The target was the response regulatory domain of BceR, a sensory transduction protein from Bacillus subtilis.

Target sequence: KLLLIEDDESLFHEIKDRLTGWSYDVYGIQDFSQVLQEFAAVNPDCVIIDVQLPKFDGFHWCRLIRSRSNVPILFLSSRDHPADMVMSMQLGADDFIQKPFHFDVLIAKIQAMF

Starting binder, a 77-residue minibinder: PLLSPIELYERAARRMRELARREGVEVDENELLQRLVEAYFAAKREWRRRGGSEEEFQRMAREAMRREGEAYVEALR

A model of the two together, with the target as the first chain:
Amino acid sequence: KLLLIEDDESLFHEIKDRLTGWSYDVYGIQDFSQVLQEFAAVNPDCVIIDVQLPKFDGFHWCRLIRSRSNVPILFLSSRDHPADMVMSMQLGADDFIQKPFHFDVLIAKIQAMF
Amino acid sequence: PLLSPIELYERAARRMRELARREGVEVDENELLQRLVEAYFAAKREWRRRGGSEEEFQRMAREAMRREGEAYVEALR
Repeated sequence: KLLLIEDDESLFHEIKDRLTGWSYDVYGIQDFSQVLQEFAAVNPDCVIIDVQLPKFDGFHWCRLIRSRSNVPILFLSSRDHPADMVMSMQLGADDFIQKPFHFDVLIAKIQAMF
Repeated sequence: PLLSPIELYERAARRMRELARREGVEVDENELLQRLVEAYFAAKREWRRRGGSEEEFQRMAREAMRREGEAYVEALR
């Protein structure tokens, strides 16, 4: 199971379609004020978090998830924010990928988590 | 004593800037950041697989970042 925390519906469906083609079960977030509750309900094997989210950013949710779980966490970030890479290290993420990215790279990073 | 992830990165980056200055080359700061952070995460994944102490992780991360940074600076020569 993969939990994809991404509010951009176009990007979410593009990623989901590609990962489903690789036999992953991909779950999303329905209410971005309830991410931690939805994480617990899904109980994923890996979490993919966009840094830029409504209400609270991905760093906020990474911190909360990490306080309860050692699940692998991969951040998606834009190249316009190089400090995001350092912050992902600080908050306990397991890998980081900058947008725009090749899906082959995303797949490889996900496979390295297992 | 253990360093924060930011301190680990800053020490590695400072050492690479000093190496680059000595070699007469200029680093691209964004490329250096990207390479060092990726090395850090590679070390973290290996440490997760092997299990170990936090001190052992920091040694692995420091070494991984040093190797990648030196390779990057060498490629600029």

The site on BceR combined a largely nonpolar helical stretch (Pro82, Met85, Val86 and Met89, bordered by Gln90) with a loop and strand running from Gly92 to Phe96, which offered backbone groups and the acidic pair Asp94 and Asp95. The binder met this surface with its first two helices. Nothing here was measured: all structures and outcomes were computed predictions. Each mutant was built on and compared with the best design so far, called the template.

The first mutant was L33H+K44I+R49M. Binder Leu33 had rested against target Pro82 and Met85, Lys44 had hydrogen-bonded to the backbone of target Gly92 and Ala93, and Arg49 had grazed target Ala112. With these mutations applied, predicted binding was reduced. No reliable arrangement of the complex emerged. Isoleucine cannot make lysine's side-chain hydrogen bonds, and histidine is more polar than leucine, so either loss may have mattered.

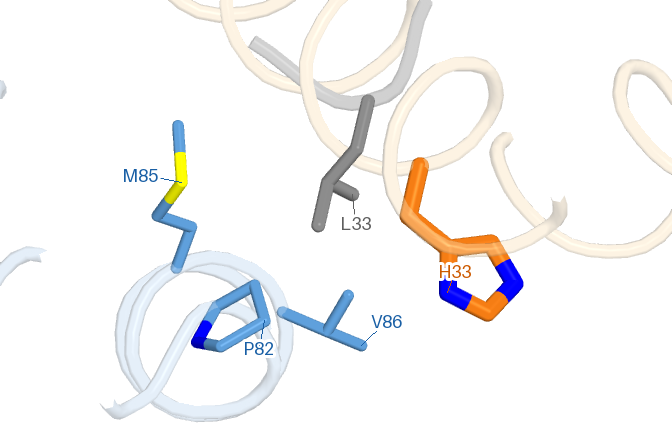
L33H beside target Pro82, Met85 and Val86, with the old side chain in gray, the new one in orange and target residues in blue. Throughout, dashed lines are the polar contacts of just the one model drawn; the discussion ignores those that don't recur across predictions.

In S4R+N30E+F41Q, binder Ser4 and Asn30 had only brushed target Gln90 and Pro82, respectively, whereas Phe41 had lain against target Ser88, Met89 and Ala93 through Phe96. The predicted outcome was a looser binder than the template. Its position on BceR was uncertain, plausibly because a flexible, polar glutamine could not replace a broad aromatic face.

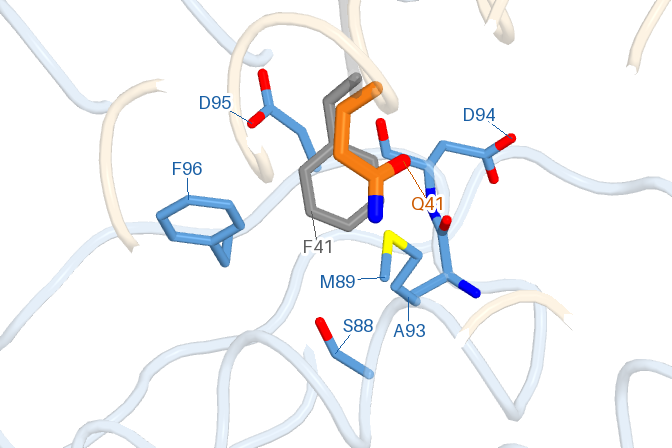
F41Q among target Ser88, Met89 and Ala93 through Phe96.

I6Y+D28S+V37I changed binder Ile6, which touched target Val86 and Gln90, Asp28, which had no lasting contact, and Val37, which sat on target Met85 and Met89. Following these mutations, the binder was expected to hold about as tightly as the template, which was retained. Tyr6 kept the old contacts, including a backbone hydrogen bond to Gln90. Ile37 exchanged Met89 for target Val86 and Phe96, while binder Leu33 and Phe41 lost some packing, so gains and losses may have cancelled.

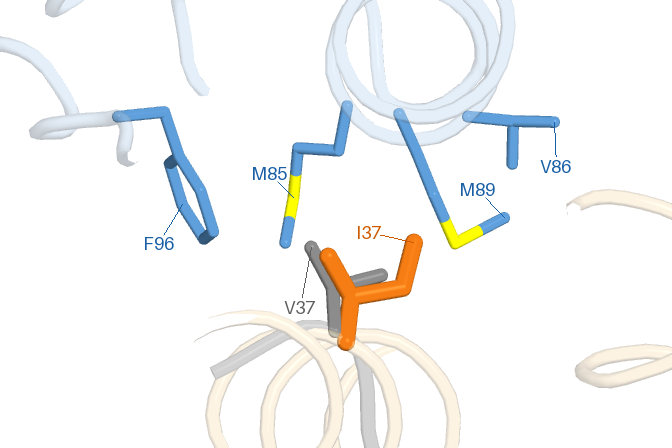
V37I with target Met85, Val86, Met89 and Phe96.

I6H+V37Q+K44S replaced the same binder Ile6 and Val37, along with Lys44, the partner of the target's loop backbone. The combination likely made a looser binder, as modelled, and gave no dependable pose. Glutamine would bring an amide against two target methionines, and serine was probably too short to reach the loop.

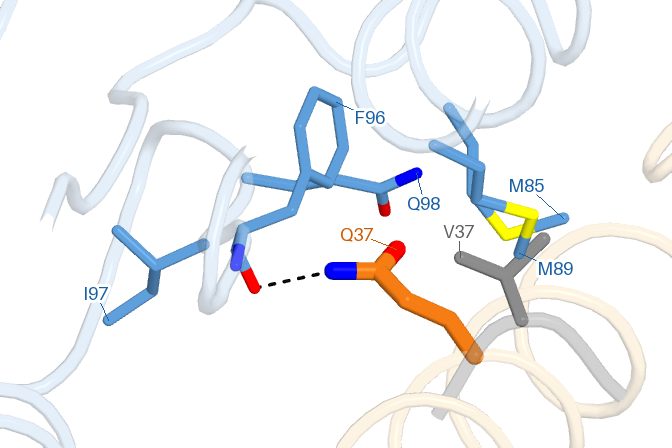
V37Q near target Met85, Met89 and Phe96.

P5Y+V37W+F41L altered binder Pro5, which lay on target Met89 and Gln90, together with Val37 and Phe41, both also touching Met89. Our calculations indicated that this disfavored complex formation. The new contacts could not be assigned. Tryptophan may have crowded the interface while leucine underfilled the ring's place, suggesting that shape mattered as well as hydrophobicity.

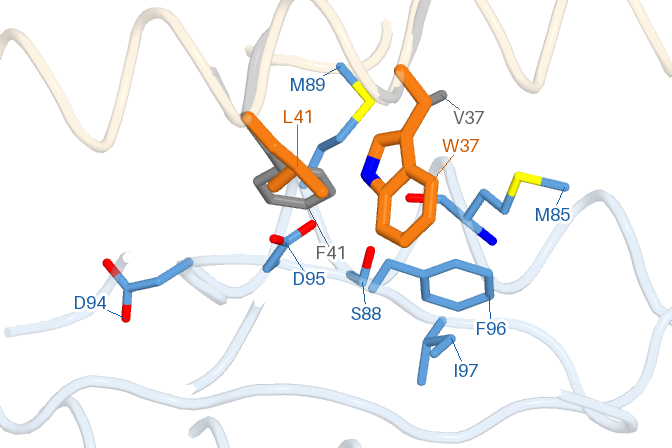
F41L and V37W laid onto the template's pose, near target Met85, Met89 and Phe96.

Next came I6L+Y9F+Q34R+E38Q. Binder Ile6 had touched target Val86 and Gln90, Tyr9 had met Val86, Gln34 had met target Met85, and Glu38 had lacked a steady partner. With these mutations applied, predicted binding was enhanced, and the mutant became the template. Phe9 reached target Met89 as well as Val86, Leu6 lay on Gln90, Arg34 stayed on Met85, and Gln38 skimmed target Phe96. Binder Lys44 gained a salt bridge to target Asp94, though it also neared the positive Arg66, and binder Arg48 added a hydrogen bond to target Asn70. Some packing by binder Leu33, Val37 and Phe41 was lost. A less polar ring and a more positive second helix may have suited this partly greasy, partly acidic site, but no mutation was tested alone.

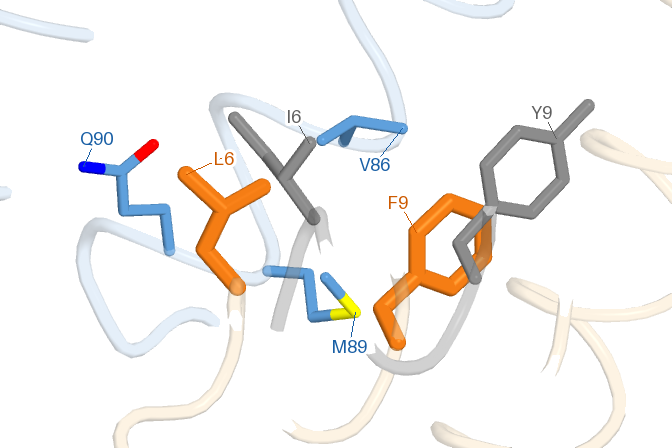
I6L and Y9F beside target Val86, Met89 and Gln90.

In L6K+R15E+E23Y, only binder Leu6 had held a steady contact, with target Gln90. The prediction put this binder on par with the template, so the mutations were not kept. Lys6 traded packing for a backbone hydrogen bond to Gln90. Like the earlier tyrosine, it suggested some tolerance at this position.

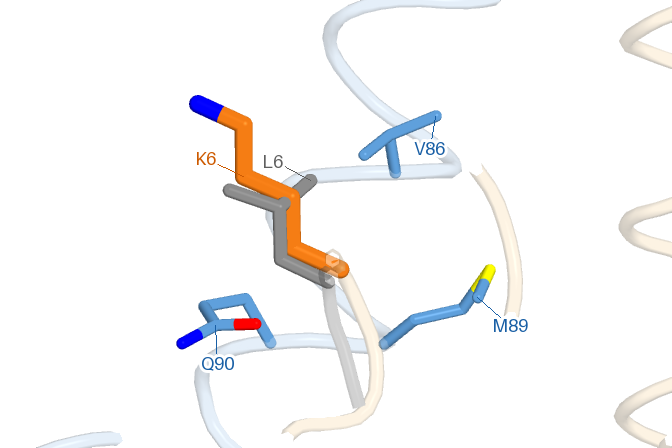
L6K near target Val86, Met89 and Gln90.

P5M+K44N+R48Y replaced binder Pro5, now in light contact with target Met89 and Gln90, and Lys44 and Arg48, which both formed salt bridges with target Asp94 and hydrogen bonds with loop backbone. Following these mutations, the binder was predicted to bind far less tightly. It found no well-defined position, perhaps because Asp94 had lost both of these positive partners.

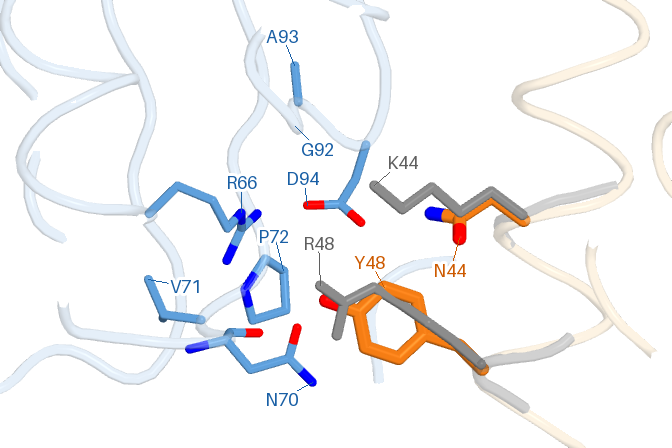
R48Y and K44N laid onto the template's pose, near target Arg66, Asn70 and Asp94.

L6I+V37I+F41Y changed binder Leu6 on target Gln90, Val37 on target Met85, and Phe41 between target Met89 and Phe96. The modelling suggested a much looser binder, without a trustworthy pose. Isoleucine had been accommodated at both 6 and 37 in earlier designs, so suspicion fell on Tyr41, whose added hydroxyl may have lacked room or a partner.

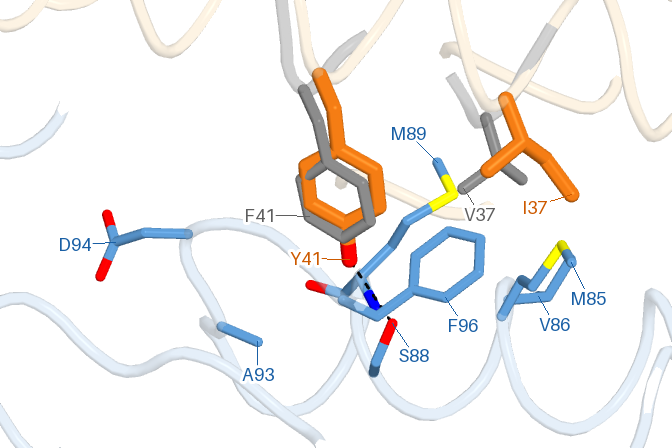
F41Y and V37I among target Met85, Met89, Ala93, Asp94 and Phe96.

In N30M+K44Y+R45I, binder Asn30 had touched target Pro82, Lys44 had paired with target Asp94, and Arg45 had paired with target Asp95 while leaning on Ala112. Our calculations indicated that these mutations strongly disfavored the complex. Its geometry was unresolved, but neither tyrosine nor isoleucine could supply the charge that had complemented the two aspartates.

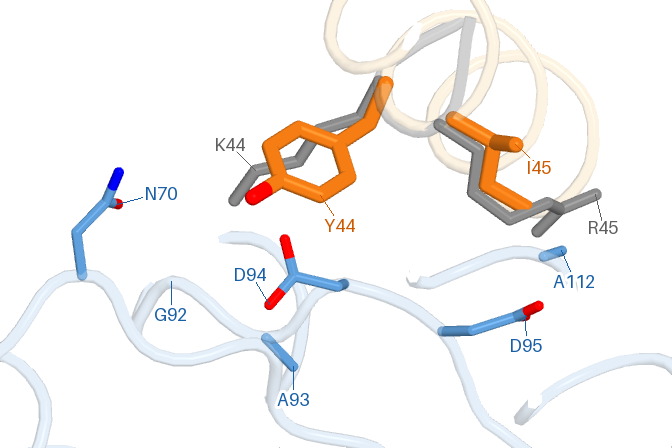
K44Y and R45I laid onto the template's pose, near target Asp94, Asp95 and Ala112.

Y40W+F41D+K44F+R45H replaced binder Tyr40 and Phe41, both on target Met89, and the salt-bridging Lys44 and Arg45. With these applied, predicted binding was greatly reduced, and no convincing complex formed. Asp41 would put negative charge beside target Asp94 and Asp95 just as two positive charges disappeared, a likely source of repulsion.

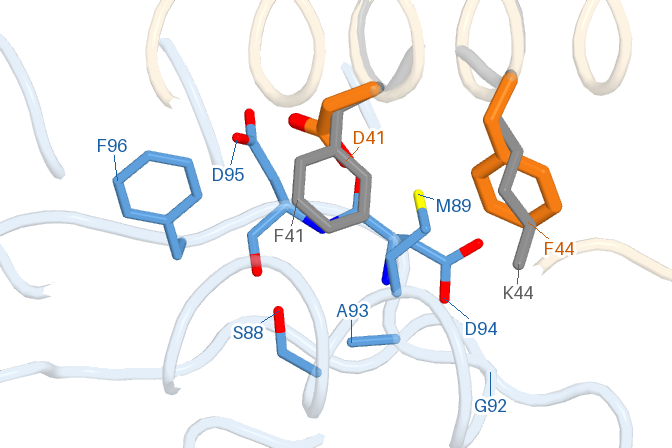
F41D and K44F laid onto the template's pose, near target Met89, Asp94 and Asp95.

L6H+Q38F+K44M changed binder Leu6 on target Gln90, Gln38 at the edge of target Phe96, and Lys44 on target Gly92 through Asp94. The computed result was a far looser binder that could not be placed reliably. Methionine has roughly lysine's shape without its ammonium group, hinting that reach alone was insufficient at 44, although the other mutations may have contributed.

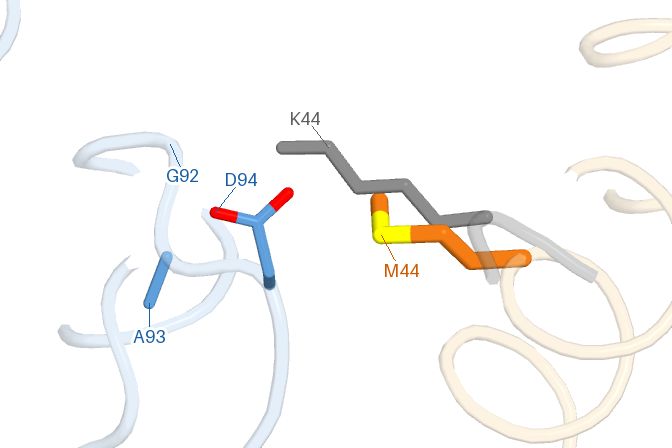
K44M beside target Gly92, Ala93 and Asp94.

In R34N+V37L+Q38E+M60L, binder Arg34 and Val37 had shared target Met85, Gln38 had skimmed target Phe96, and Met60, in the third helix, had made no steady contact. Following these mutations, the binder was expected to bind less tightly. Leu37 spread across target Pro82, Met85, Val86, Met89 and Phe96, Asn34 hydrogen-bonded to target Gln98 and the Arg79 backbone, and Glu38 met Phe96. However, binder Lys44 lost its bonds to target Gly92 and Asp94. The extra packing apparently did not make up for a disturbed polar anchor.

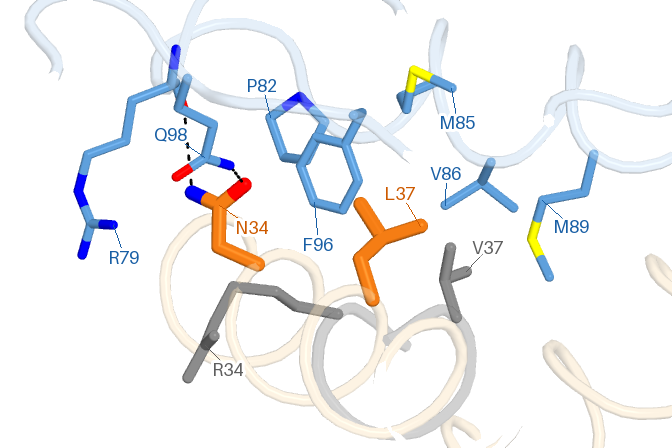
V37L and R34N among target Arg79, Pro82, Met85, Phe96 and Gln98.

R34T+F41V+K44Y+R45V replaced binder Arg34 on target Met85, the Phe41 ring against the target's loop and strand, and Lys44 and Arg45 at the aspartates. This likely made a much looser binder, according to the prediction. No pose was dependable, as might follow from removing aromatic packing and salt bridges together.

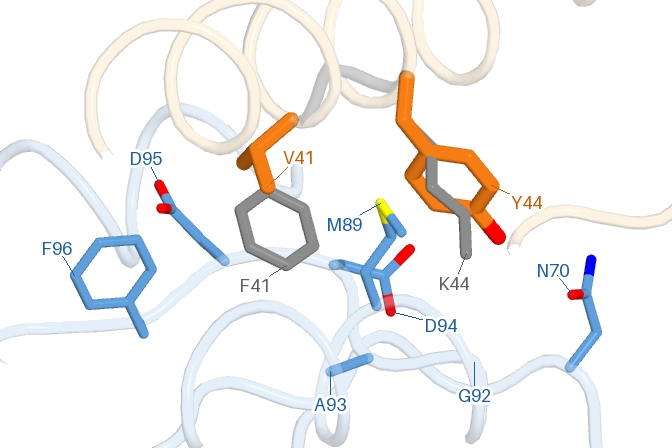
F41V and K44Y laid onto the template's pose, near target Met89 and Gly92 through Phe96.

N30D+L33A+Y40F changed binder Asn30 and Leu33, both on target Pro82, and Tyr40 on target Met89. Our calculations indicated that this strongly favored complex formation, and it became the template. Asp30 and Phe40 kept the old partners, while Ala33 only grazed Pro82. Binder Val37 regained Met89, and Arg48 lost a hydrogen bond to target Asn70. A smaller residue at 33 may have let the helix settle better, but these modest contact changes did not explain so large a gain.

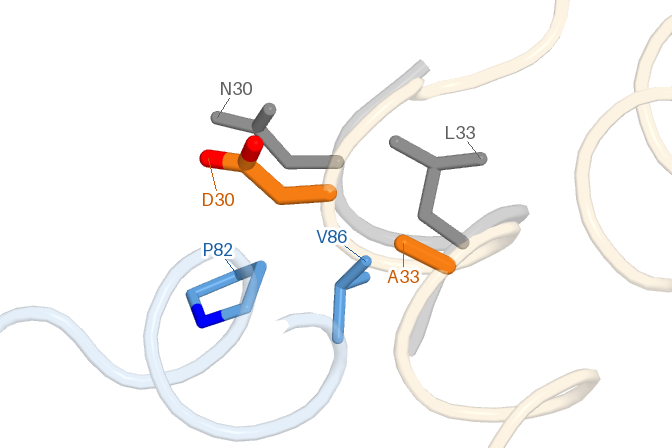
N30D and L33A near target Pro82 and Val86.

In R34V+Q38Y+F41V, binder Arg34 and Gln38 had both rested on target Met85, and Phe41 on target Met89 and Ala93 through Asp95. With these mutations applied, predicted binding fell sharply. Val34 touched target Pro82 and Met85, and Tyr38 touched Met85 and Phe96. Val41 reached only target Asp94 and Phe96, and binder Lys44 lost its hydrogen bond to Ala93. Nearby hydrophobic contacts seemingly could not substitute for the ring at 41.

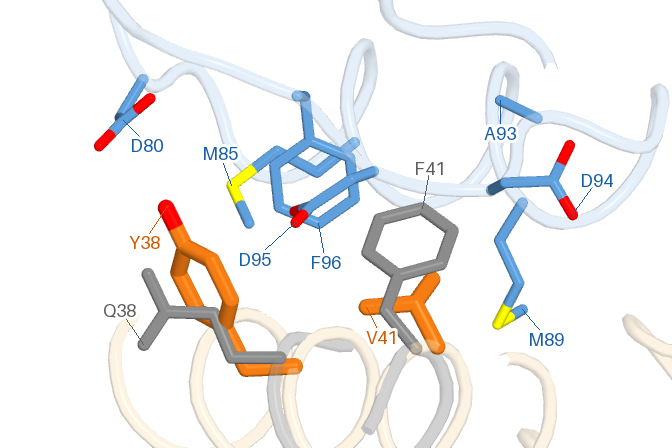
F41V and Q38Y among target Met85, Met89, Asp94 and Phe96.

P1S+E23A+F57L changed binder Pro1 at the amino terminus, Glu23 in the first helix and Phe57 in the third, none in steady contact with BceR. The predicted outcome was a tighter binder, which became the template. The new residues made no steady contacts either, so the interface offered no explanation; an effect on the binder's own fold was possible.

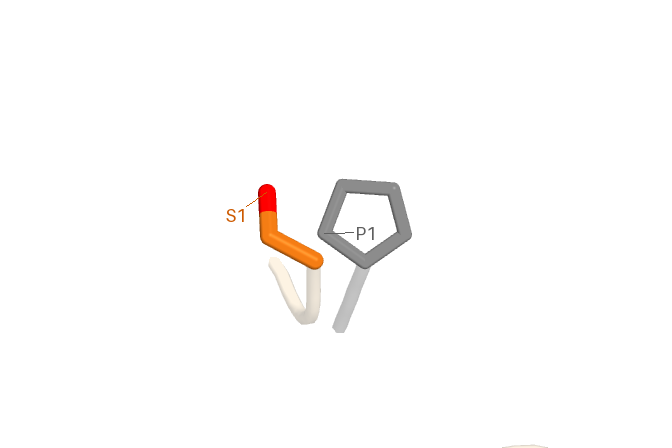
P1S, with no target residue close enough to be drawn.

S4K+P5H+R34L replaced binder Ser4 at the fringe of target Gln90, Pro5 on target Met89 and Gln90, and Arg34 on target Met85. Following these mutations, the binder was predicted to bind far less tightly. Leu34 retained Met85, but Lys4 had no lasting contact, His5 only brushed Met89, and binder Leu6 lost its backbone hydrogen bond to Gln90. Proline's rigid ring may have helped seat the start of the first helix.

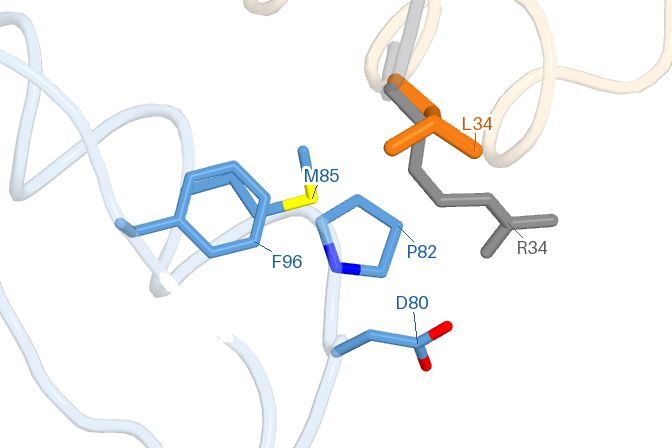
R34L near target Asp80, Pro82, Met85 and Phe96.

The best design therefore combined I6L+Y9F+Q34R+E38Q, N30D+L33A+Y40F and P1S+E23A+F57L. It had a confidently modelled interface and was predicted to be far better than the start.

Final sequence: SLLSPLELFERAARRMRELARRAGVEVDEDELARRLVQAFFAAKREWRRRGGSEEELQRMAREAMRREGEAYVEALR

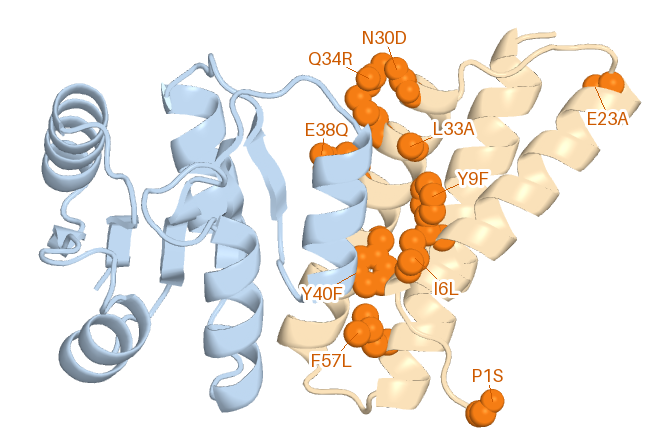
The whole final complex, with the target in pale blue, the binder in pale orange and side chains that differ from the start as orange spheres.

The predictions favored a binder that covered the target's Met85, Val86 and Met89 with nonpolar side chains: Pro5, Phe9, a compact Val37 and Phe40, with the backbone at binder position 6 bonded to target Gln90. They favored phenylalanine at binder position 41, spanning target Met89 and Ala93 through Phe96. Beside it they favored long, positive side chains, with Lys44 and Arg48 engaging target Asp94 and loop backbone, and Arg45 engaging target Asp95. Near target Pro82, the binder's Asp30 and small Ala33 sufficed.

Every mutant that replaced binder Pro5, Phe41, Lys44, Arg45 or Arg48 fared worse, although each carried other mutations too. The predictions thus argued against shrinking the ring at 41 or making it polar, neutralizing the basic cluster, putting a polar or very bulky residue at 37, or adding packing at the expense of the bonds made by Lys44.